# Changes to a minibinder against CutA

The target is the periplasmic divalent cation tolerance protein, CutA.

Target sequence: MSFIAVYVTHPSNEEAKKICDILLNKKLIACYNLFPVENAYWWNGNIENSSETVSILKTAKWNWGKLKNEIKVIHSYKIPCIMKIEVEANEEYESWINETII

Starting binder sequence: NEEAERRARRRVRALLALIRELGSPEARLRAEALAELRRAGFESEEEIEAFIDYLKARYESGKVSEEEQEGLENLNEVAWDFLGEFREEQRREQ

Predicted starting complex, target first:
């Protein structure tokens, strides 16, 4: 049974960890990974550069709606980037993800 | 509550039929399902949560086709979006 990876951007590692720990403690996700990224984006006609932290959240396909809406409530950005990525993995890992969450 | 469960089943069947009918471009499906939920007469968060619980039970039953499984997944996302909008509207009305 496949699962999803959910890509979320955060303003700092500390804020990312705070949000991800909340989600993990609720068993809405089975695990998360954090890594720093460098950004470039268009803003007011200019290319802006900044840094952020990305979280990769791993959870069941069924949890997508609940997870997305929970993140919107607790995230500090008014419009956070929350992306669903459908994945296939080895069967034992897929089983573990789906058995670990609520 | 047998009557609440019967209402929930009718809601699921109607929405799944809608999902299948159009060949399911996701945006059209989502908008139509959300509109149906708004018209369905939910009166509380608890009632919406019970509907979501029913969707999950049906999904986990092991007795749904692959097409119905996808329809249930899509409808579940819309139901959570609806609950979020319902909660926000209640805060504004207080």
């Amino acid at each position: 049974m496949s699962f999803i990876a959910v890509y979320v951007t955060h303003p700092s590692n500390e804020e990312a960890k705070k949000i991800c720990d909340i989600l993990l403690n609720k068993k809405l996700i089975a695990c998360y990974n954090l890594f720093p990224v460098e950004n470039a984006y268009w803003w007011n006609g200019n290319i802006e550069n900044s840094s952020e932290t990305v979280s990769i959240l791993k959870t069941a396909k069924w949890n997508w709606g609940k997870l997305k809406n929970e993140i919107k409530v607790i995230h500090s950005y008014k419009i956070p980037c929350i992306m669903k990525i459908e994945v296939e993995a080895n069967e034992e890992y897929e089983s573990w993800i789906n058995e670990t969450i609520i | 509550n047998e009557e609440a469960e019967r209402r929930a089943r009718r809601r699921v069947r109607a929405l799944l039929a809608l999902i299948r009918e159009l060949g399911s471009p996701e945006a059209r499906l989502r908008a139509e399902a959300l509109a149906e939920l708004r018209r369905a007469g939910f009166e509380s968060e608890e009632e919406i949560e019970a509907f979501i619980d029913y969707l999950k039970a049906r999904y986990e039953s092991g007795k749904v086709s692959e097409e119905e499984q996808e329809g249930l997944e899509n409808l579940n996302e819309v139901a959570w979006d609806f609950l979020g909008e319902f909660r926000e509207e209640q805060r504004r009305e207080q």

All structures and binding effects described here are computed predictions, and none has been measured.

## Design 1: Arg30 to Asn, Lys56 to Val, Leu72 to Val, Asp81 to Ser

In the starting binder, the first parent, Arg30 sits near the like charge of target Lys68, while Lys56 and Leu72 pack on target Trp62. Asp81 forms a salt bridge with target Lys68 and a hydrogen bond with target Asn69.

The binder bearing these changes underperforms the parent by far in predicted binding. It has no reliable pose. Losing the salt bridge and shortening side chains around Trp62 may outweigh any relief from charge repulsion.

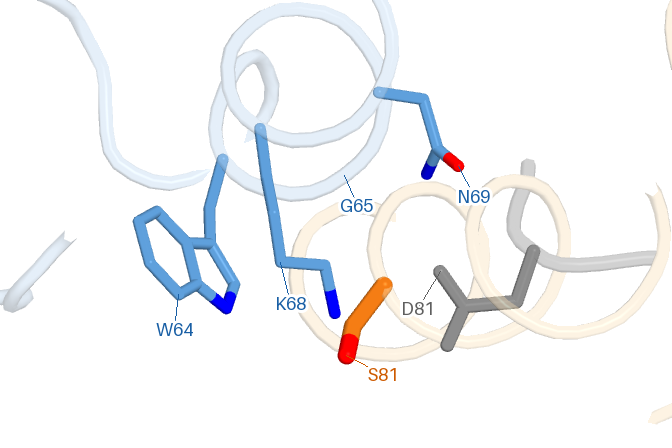
Asp81 to Ser, overlaid on the parent's pose near target Trp64, Gly65, Lys68 and Asn69, with the old side chain gray, the new one orange and target residues blue. Each close-up shows one of several predicted models, with close polar atoms joined by dashes; the discussion ignores those that don't recur across predictions.

## Design 2: Ala14 to Arg, Ala50 to Val, Gln69 to Arg, Gly84 to Phe

These binder positions lie in helices 1, 3 and 4, and none has a steady target contact.

Predicted binding strength for this variant is higher than for the parent. Phe84, on helix 4, now packs against target Asn69, Glu70 and Val73, while the other new residues make no steady contact. A ring covering surface that glycine cannot reach is the likeliest explanation, though it is not tested alone. This design becomes the parent.

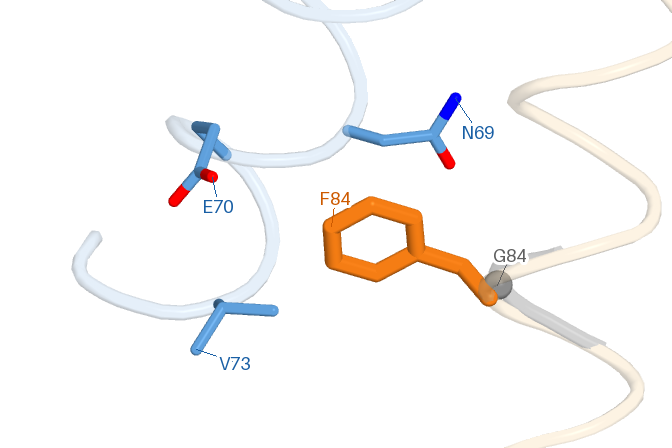
Gly84 to Phe, with target Asn69, Glu70 and Val73.

## Design 3: Lys56 to Glu, Asn76 to Tyr, Trp80 to Gln, Phe84 to Gln

Binder Lys56 and Asn76 rest on target Trp62, and Asn76 also hydrogen-bonds to its backbone. Trp80 covers target Gly65 and Lys66, and Phe84 covers Asn69, Glu70 and Val73.

Compared with the parent, this binder shows a large predicted loss of affinity. Its placement is uncertain. Glutamines probably replace the broad aromatic faces poorly, and tyrosine is unlikely to reproduce the backbone hydrogen bond.

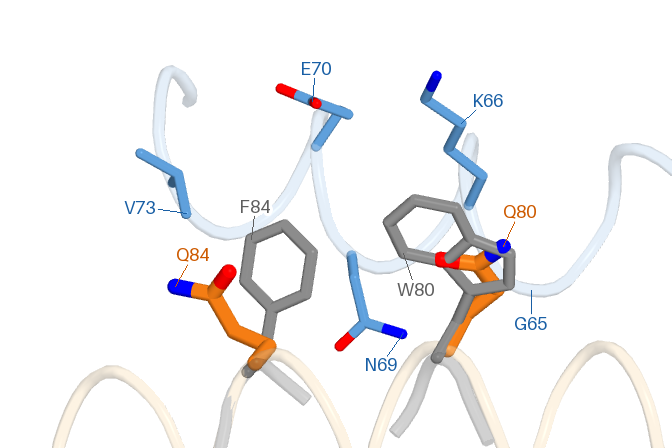
Phe84 to Gln and Trp80 to Gln, overlaid on the parent's pose beside target Gly65, Lys66, Asn69, Glu70 and Val73.

## Design 4: Lys56 to Tyr, Glu77 to Leu, Phe84 to Trp

Binder Lys56 touches target Trp62, and Phe84 touches Asn69, Glu70 and Val73. Glu77 packs on target Trp64 and Gly65, hydrogen-bonds to Trp64 and forms a salt bridge with Lys68.

The variant is expected to bind much less strongly. Tyr56 still meets Trp62, and Trp84 trades target Glu70 for Lys72. Leu77 keeps only the packing on Trp64, so the missing carboxylate is a plausible cause, although the other changes may contribute.

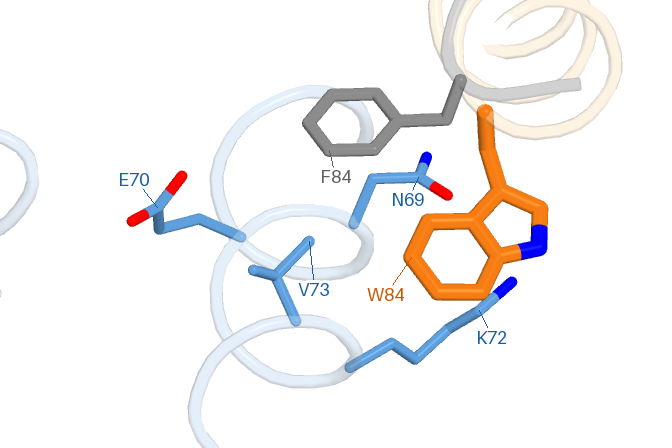
Phe84 to Trp, with target Asn69, Glu70, Lys72 and Val73.

## Design 5: Arg30 to Lys, Leu75 to Val, Phe84 to Arg

Of these binder residues, only Phe84 steadily touches the target in this parent, at Asn69, Glu70 and Val73.

Relative to the parent, modelled affinity is sharply lowered, and no dependable pose emerges. A flexible, charged arginine may suit target Val73 less well than a phenyl ring does. Valine at binder position 75 could also weaken helix 4.

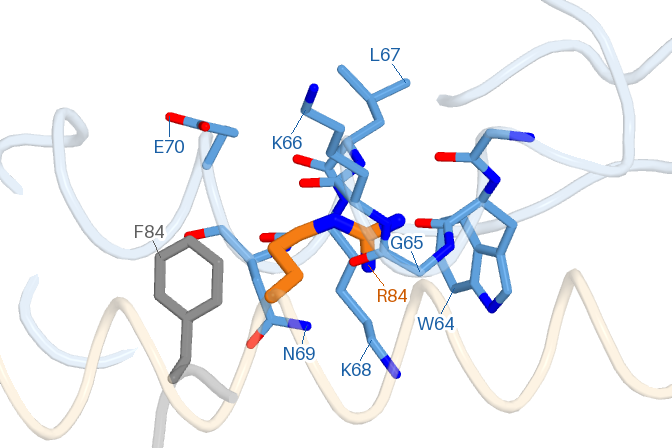
Phe84 to Arg, overlaid on the parent's pose along target Asn63 through Glu70.

## Design 6: Gly23 to Phe, Tyr59 to Leu, Phe84 to Ala

Binder Gly23 is a loop residue without steady target contact. Tyr59, on helix 3, packs on target Trp62, and Phe84 lies against Asn69, Glu70 and Val73.

These changes greatly diminish predicted affinity. The binder cannot be placed with confidence, perhaps because two separate interface patches each lose an aromatic ring.

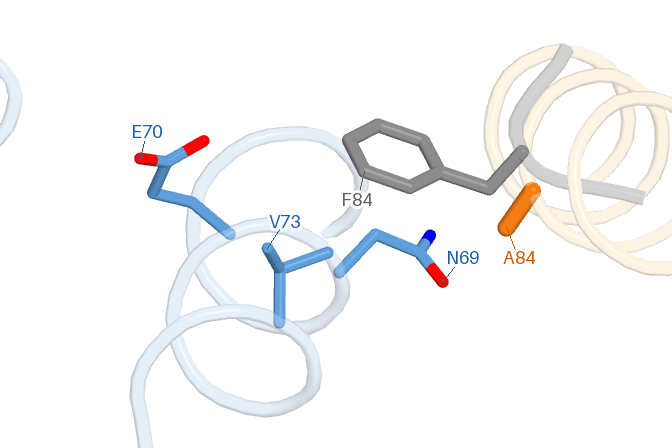
Phe84 to Ala, with target Asn69, Glu70 and Val73.

## Design 7: Pro25 to Asp, Arg58 to Leu, Lys63 to Glu

Binder Pro25 and Lys63 are in loops and Arg58 is in helix 3. None makes steady contact with the target.

The binder bearing these changes is predicted to outperform the parent. The new residues also lack steady contacts, but Glu77 gains packing on target Lys68. The contacts explain little here, though a more negative binder may suit the lysine-rich site. This design becomes the parent.

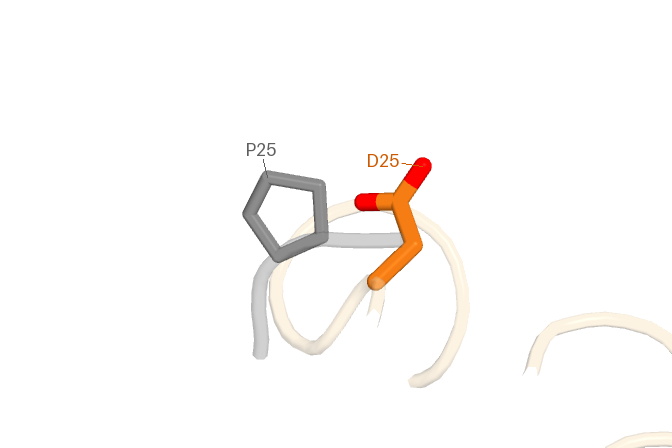
Pro25 to Asp, with no target residue close enough to be drawn.

## Design 8: Glu73 to Leu

Binder Glu73, on helix 4, packs on target Trp62.

Computed binding strength for the Leu73 variant is higher than for the parent. Leucine touches target Lys61 as well as Trp62, while binder Leu72 loses its packing on Trp62. A nonpolar side chain probably suits the indole ring and the lysine's hydrocarbon stem better than a carboxylate, which is costly to remove from water. Leu73 is carried forward in the new parent.

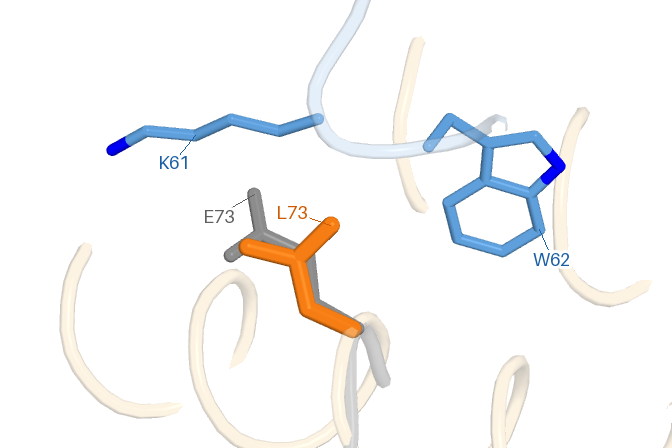
Glu73 to Leu, with target Lys61 and Trp62.

## Design 9: Tyr59 to Asn

Binder Tyr59 lays its ring against target Trp62.

Compared with the parent, the binder carrying Asn59 shows a predicted loss of affinity. Asparagine still touches Trp62, and binder Leu72 packs there again. A small polar amide presumably covers the indole less effectively than an aromatic ring.

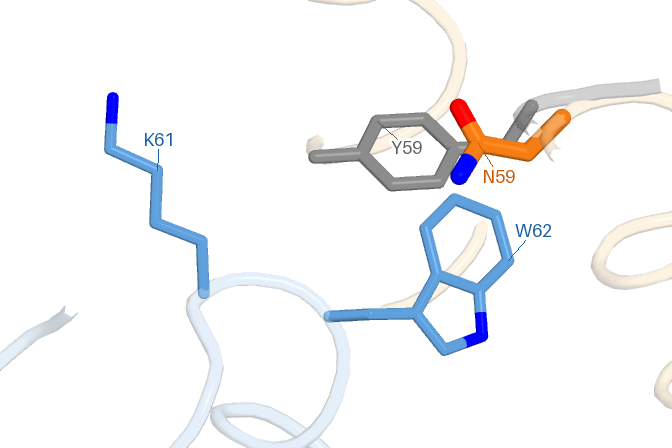
Tyr59 to Asn, with target Lys61 and Trp62.

## Design 10: Leu55 to Trp, Leu73 to Ile, Glu77 to Asp, Asp81 to Glu

Binder Leu55 packs on target Trp62, and Leu73 on Lys61 and Trp62. Glu77 engages target Trp64, Gly65 and Lys68, while Asp81 bonds to Lys68 and Asn69.

This variant is predicted to bind far less strongly. Trp55 and Ile73 keep their partners, but both salt bridges to Lys68 disappear. Asp77 hydrogen-bonds to the Gly65 backbone instead of Trp64, and Glu81 only grazes Lys68 and Asn69. Binder Glu70 gains a salt bridge with target Lys61, while Phe84 leaves target Glu70. The acids' lengths may matter as well as their charge.

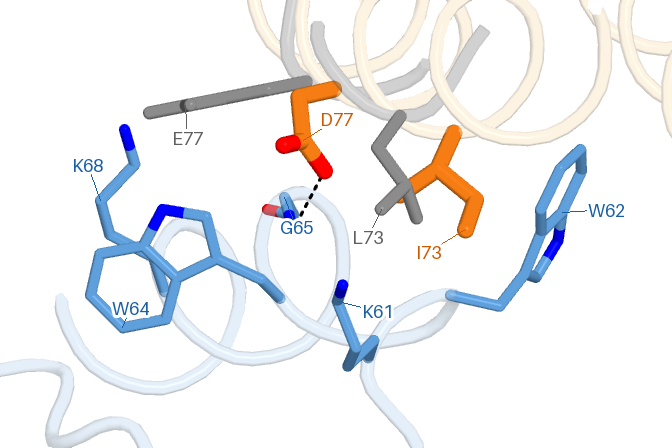
Glu77 to Asp and Leu73 to Ile, with target Lys61, Trp62, Trp64, Gly65 and Lys68.

## Design 11: Asn76 to Val

Binder Asn76 packs on target Trp62 and hydrogen-bonds to its backbone.

Relative to the parent, the predicted affinity of this binder is lowered. Valine cannot make that bond and hardly reaches Trp62. Binder Leu55 also loses its packing on Trp62, and Glu77 its packing on target Lys68, suggesting that the amide helps seat the surrounding interface.

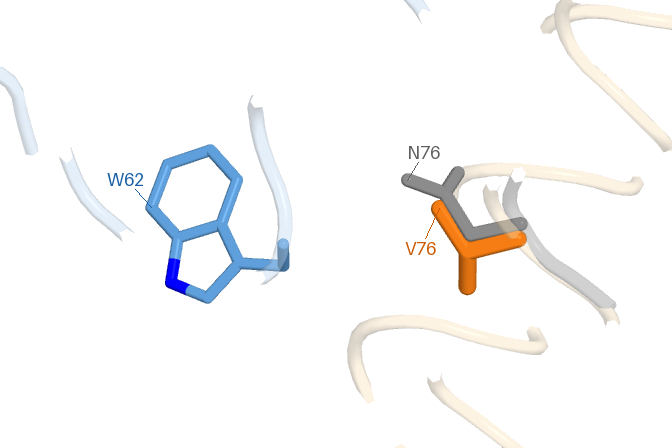
Asn76 to Val, with target Trp62.

## Design 12: Leu55 to Ile, Lys56 to Asn, Glu77 to Asp

Binder Leu55 and Lys56 meet target Trp62 from helix 3. Glu77 spans target Trp64, Gly65 and Lys68.

Together these changes markedly diminish computed affinity. Neither Ile55 nor Asn56 holds a steady contact. Asp77 keeps the hydrogen bond and salt bridge but packs only on Trp64. Binder Asn76 loses its bond to the Trp62 backbone, and Phe84 leaves target Glu70. Reduced reach on both helices probably loosens the fit.

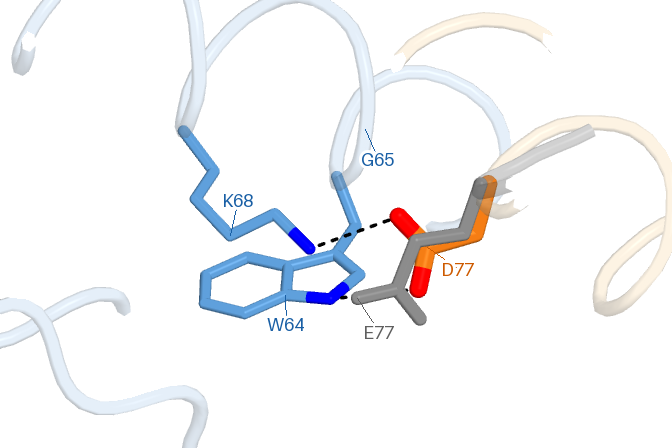
Glu77 to Asp, with target Trp64, Gly65 and Lys68.

## Design 13: Leu55 to Lys, Lys56 to Ala, Tyr59 to Trp, Asn76 to Phe

All these binder residues pack around target Trp62, with Asn76 also bonding to its backbone.

The binder bearing these changes falls far below the parent in predicted binding, and its pose is unresolved. The pocket around Trp62 probably cannot absorb so much reshaping along with the loss of the amide, but no single change can be blamed.

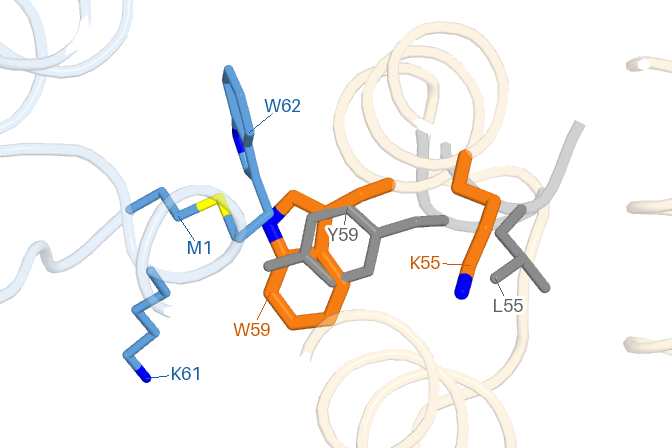
Tyr59 to Trp and Leu55 to Lys, with target Met1, Lys61 and Trp62.

## Design 14: Leu72 to Lys

Binder Leu72, on helix 4, only brushes target Trp62 in this parent.

Modelled binding strength for the Lys72 variant is much lower than for the parent. Lysine likewise just brushes Trp62. Binder Glu70 gains a salt bridge with target Lys61, and Phe84 loses target Glu70. These shifts hardly explain so large a drop, so leucine may be supporting the binder's own helix packing.

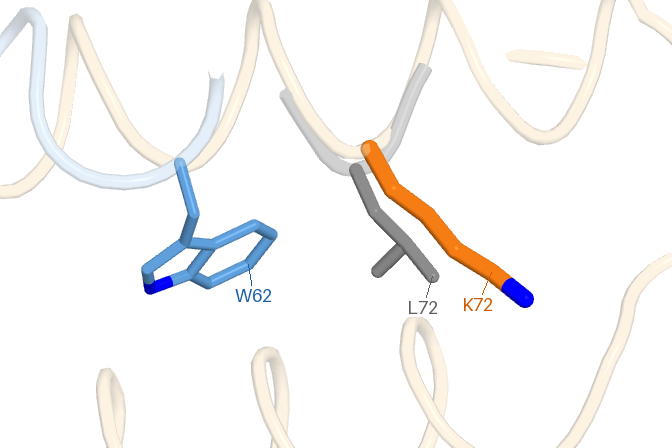
Leu72 to Lys, with target Trp62.

## Design 15: Tyr59 to Thr

Binder Tyr59 forms part of the pocket around target Trp62.

Compared with the parent, the binder carrying Thr59 shows a large loss of predicted affinity. Threonine still touches Trp62 but, like asparagine, offers much less surface than tyrosine. The contacts do not show why it fares worse than asparagine, though its branching near the backbone may fit this spot poorly.

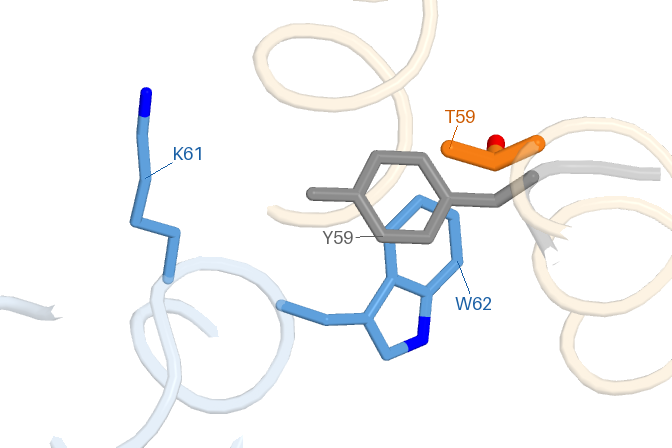
Tyr59 to Thr, with target Lys61 and Trp62.

## Design 16: Glu77 to Asp

Binder Glu77 packs on target Trp64, Gly65 and Lys68, with a hydrogen bond to Trp64 and a salt bridge to Lys68.

The Asp77 variant is expected to bind less strongly. Both polar interactions survive, but the packing on Gly65 and Lys68 does not. With this change isolated, glutamate's extra methylene appears to supply useful contact.

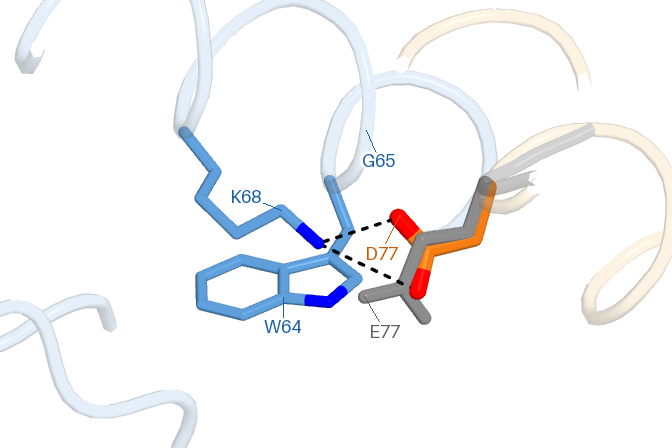
Glu77 to Asp, with target Trp64, Gly65 and Lys68.

## Design 17: Tyr59 to Ala, Leu72 to Gly, Glu77 to Asp, Phe84 to Met

Binder Tyr59 packs on target Trp62, which Leu72 lightly touches. Glu77 engages target Trp64, Gly65 and Lys68, and Phe84 covers Asn69, Glu70 and Val73.

Relative to the parent, computed affinity is greatly lowered, with no trustworthy pose. Packing is probably thinned along the whole interface, and glycine may destabilize helix 4.

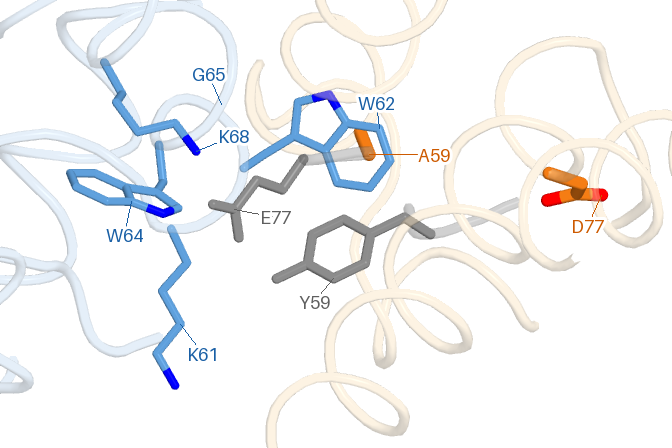
Glu77 to Asp and Tyr59 to Ala, overlaid on the parent's pose near target Lys61, Trp62, Trp64, Gly65 and Lys68.

## Design 18: Leu73 to Gln

Binder Leu73 packs on target Lys61 and Trp62.

This change diminishes predicted affinity. Glutamine touches the same residues, and binder Leu72 regains its packing on Trp62. Since both glutamate and glutamine trail leucine here, the position seems to favor nonpolar character over mere absence of charge.

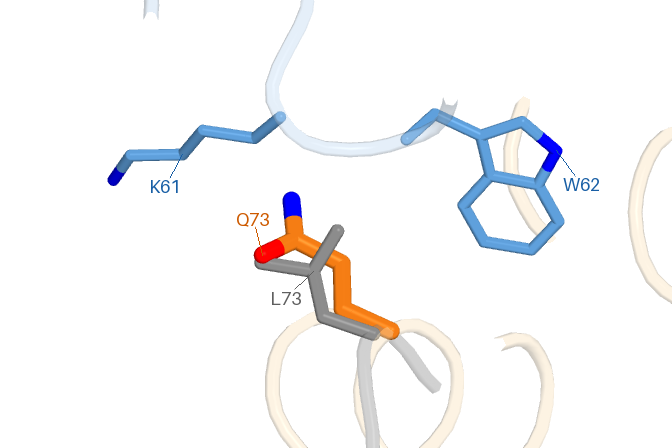
Leu73 to Gln, with target Lys61 and Trp62.

## The resulting binder

The best binder is design 8, which combines Glu73 to Leu with the changes from designs 2 and 7. It is predicted to bind far better than the starting design, with a confidently modelled interface.

Final binder sequence: NEEAERRARRRVRRLLALIRELGSDEARLRAEALAELRRAGFESEEEIEVFIDYLKALYESGEVSEEEREGLLNLNEVAWDFLFEFREEQRREQ

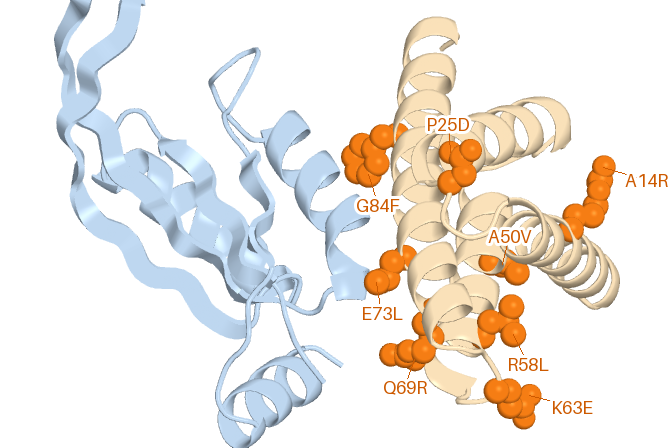
The whole final complex, with the target pale blue, the binder pale orange and side chains that differ from the start as orange spheres.

## What the predictions favor against CutA

The predictions favor enclosing target Trp62 with binder Leu55, Lys56, Tyr59, Leu73 and Asn76. Single changes support a large ring at position 59, a nonpolar side chain at 73 and an amide that reaches the target backbone at 76. Leu72 is favored over lysine despite its marginal contact.

Further along helix 4, binder Glu77 and Asp81 pair with target Lys68 and hydrogen-bond to Trp64 and Asn69, respectively, with the longer acid preferred at 77. Binder Trp80 covers target Gly65 and Lys66, and Phe84 covers Asn69, Glu70 and Val73. Support for positions 55, 56, 80, 81 and 84 comes only from contacts and combined changes.

The predictions argue against small polar residues at binder position 59, polar ones at 73, a positive charge at 72 and losing the hydrogen bond at 76. They also disfavor removing or resizing the acids facing target Lys68, or giving up the aromatic rings along helix 4.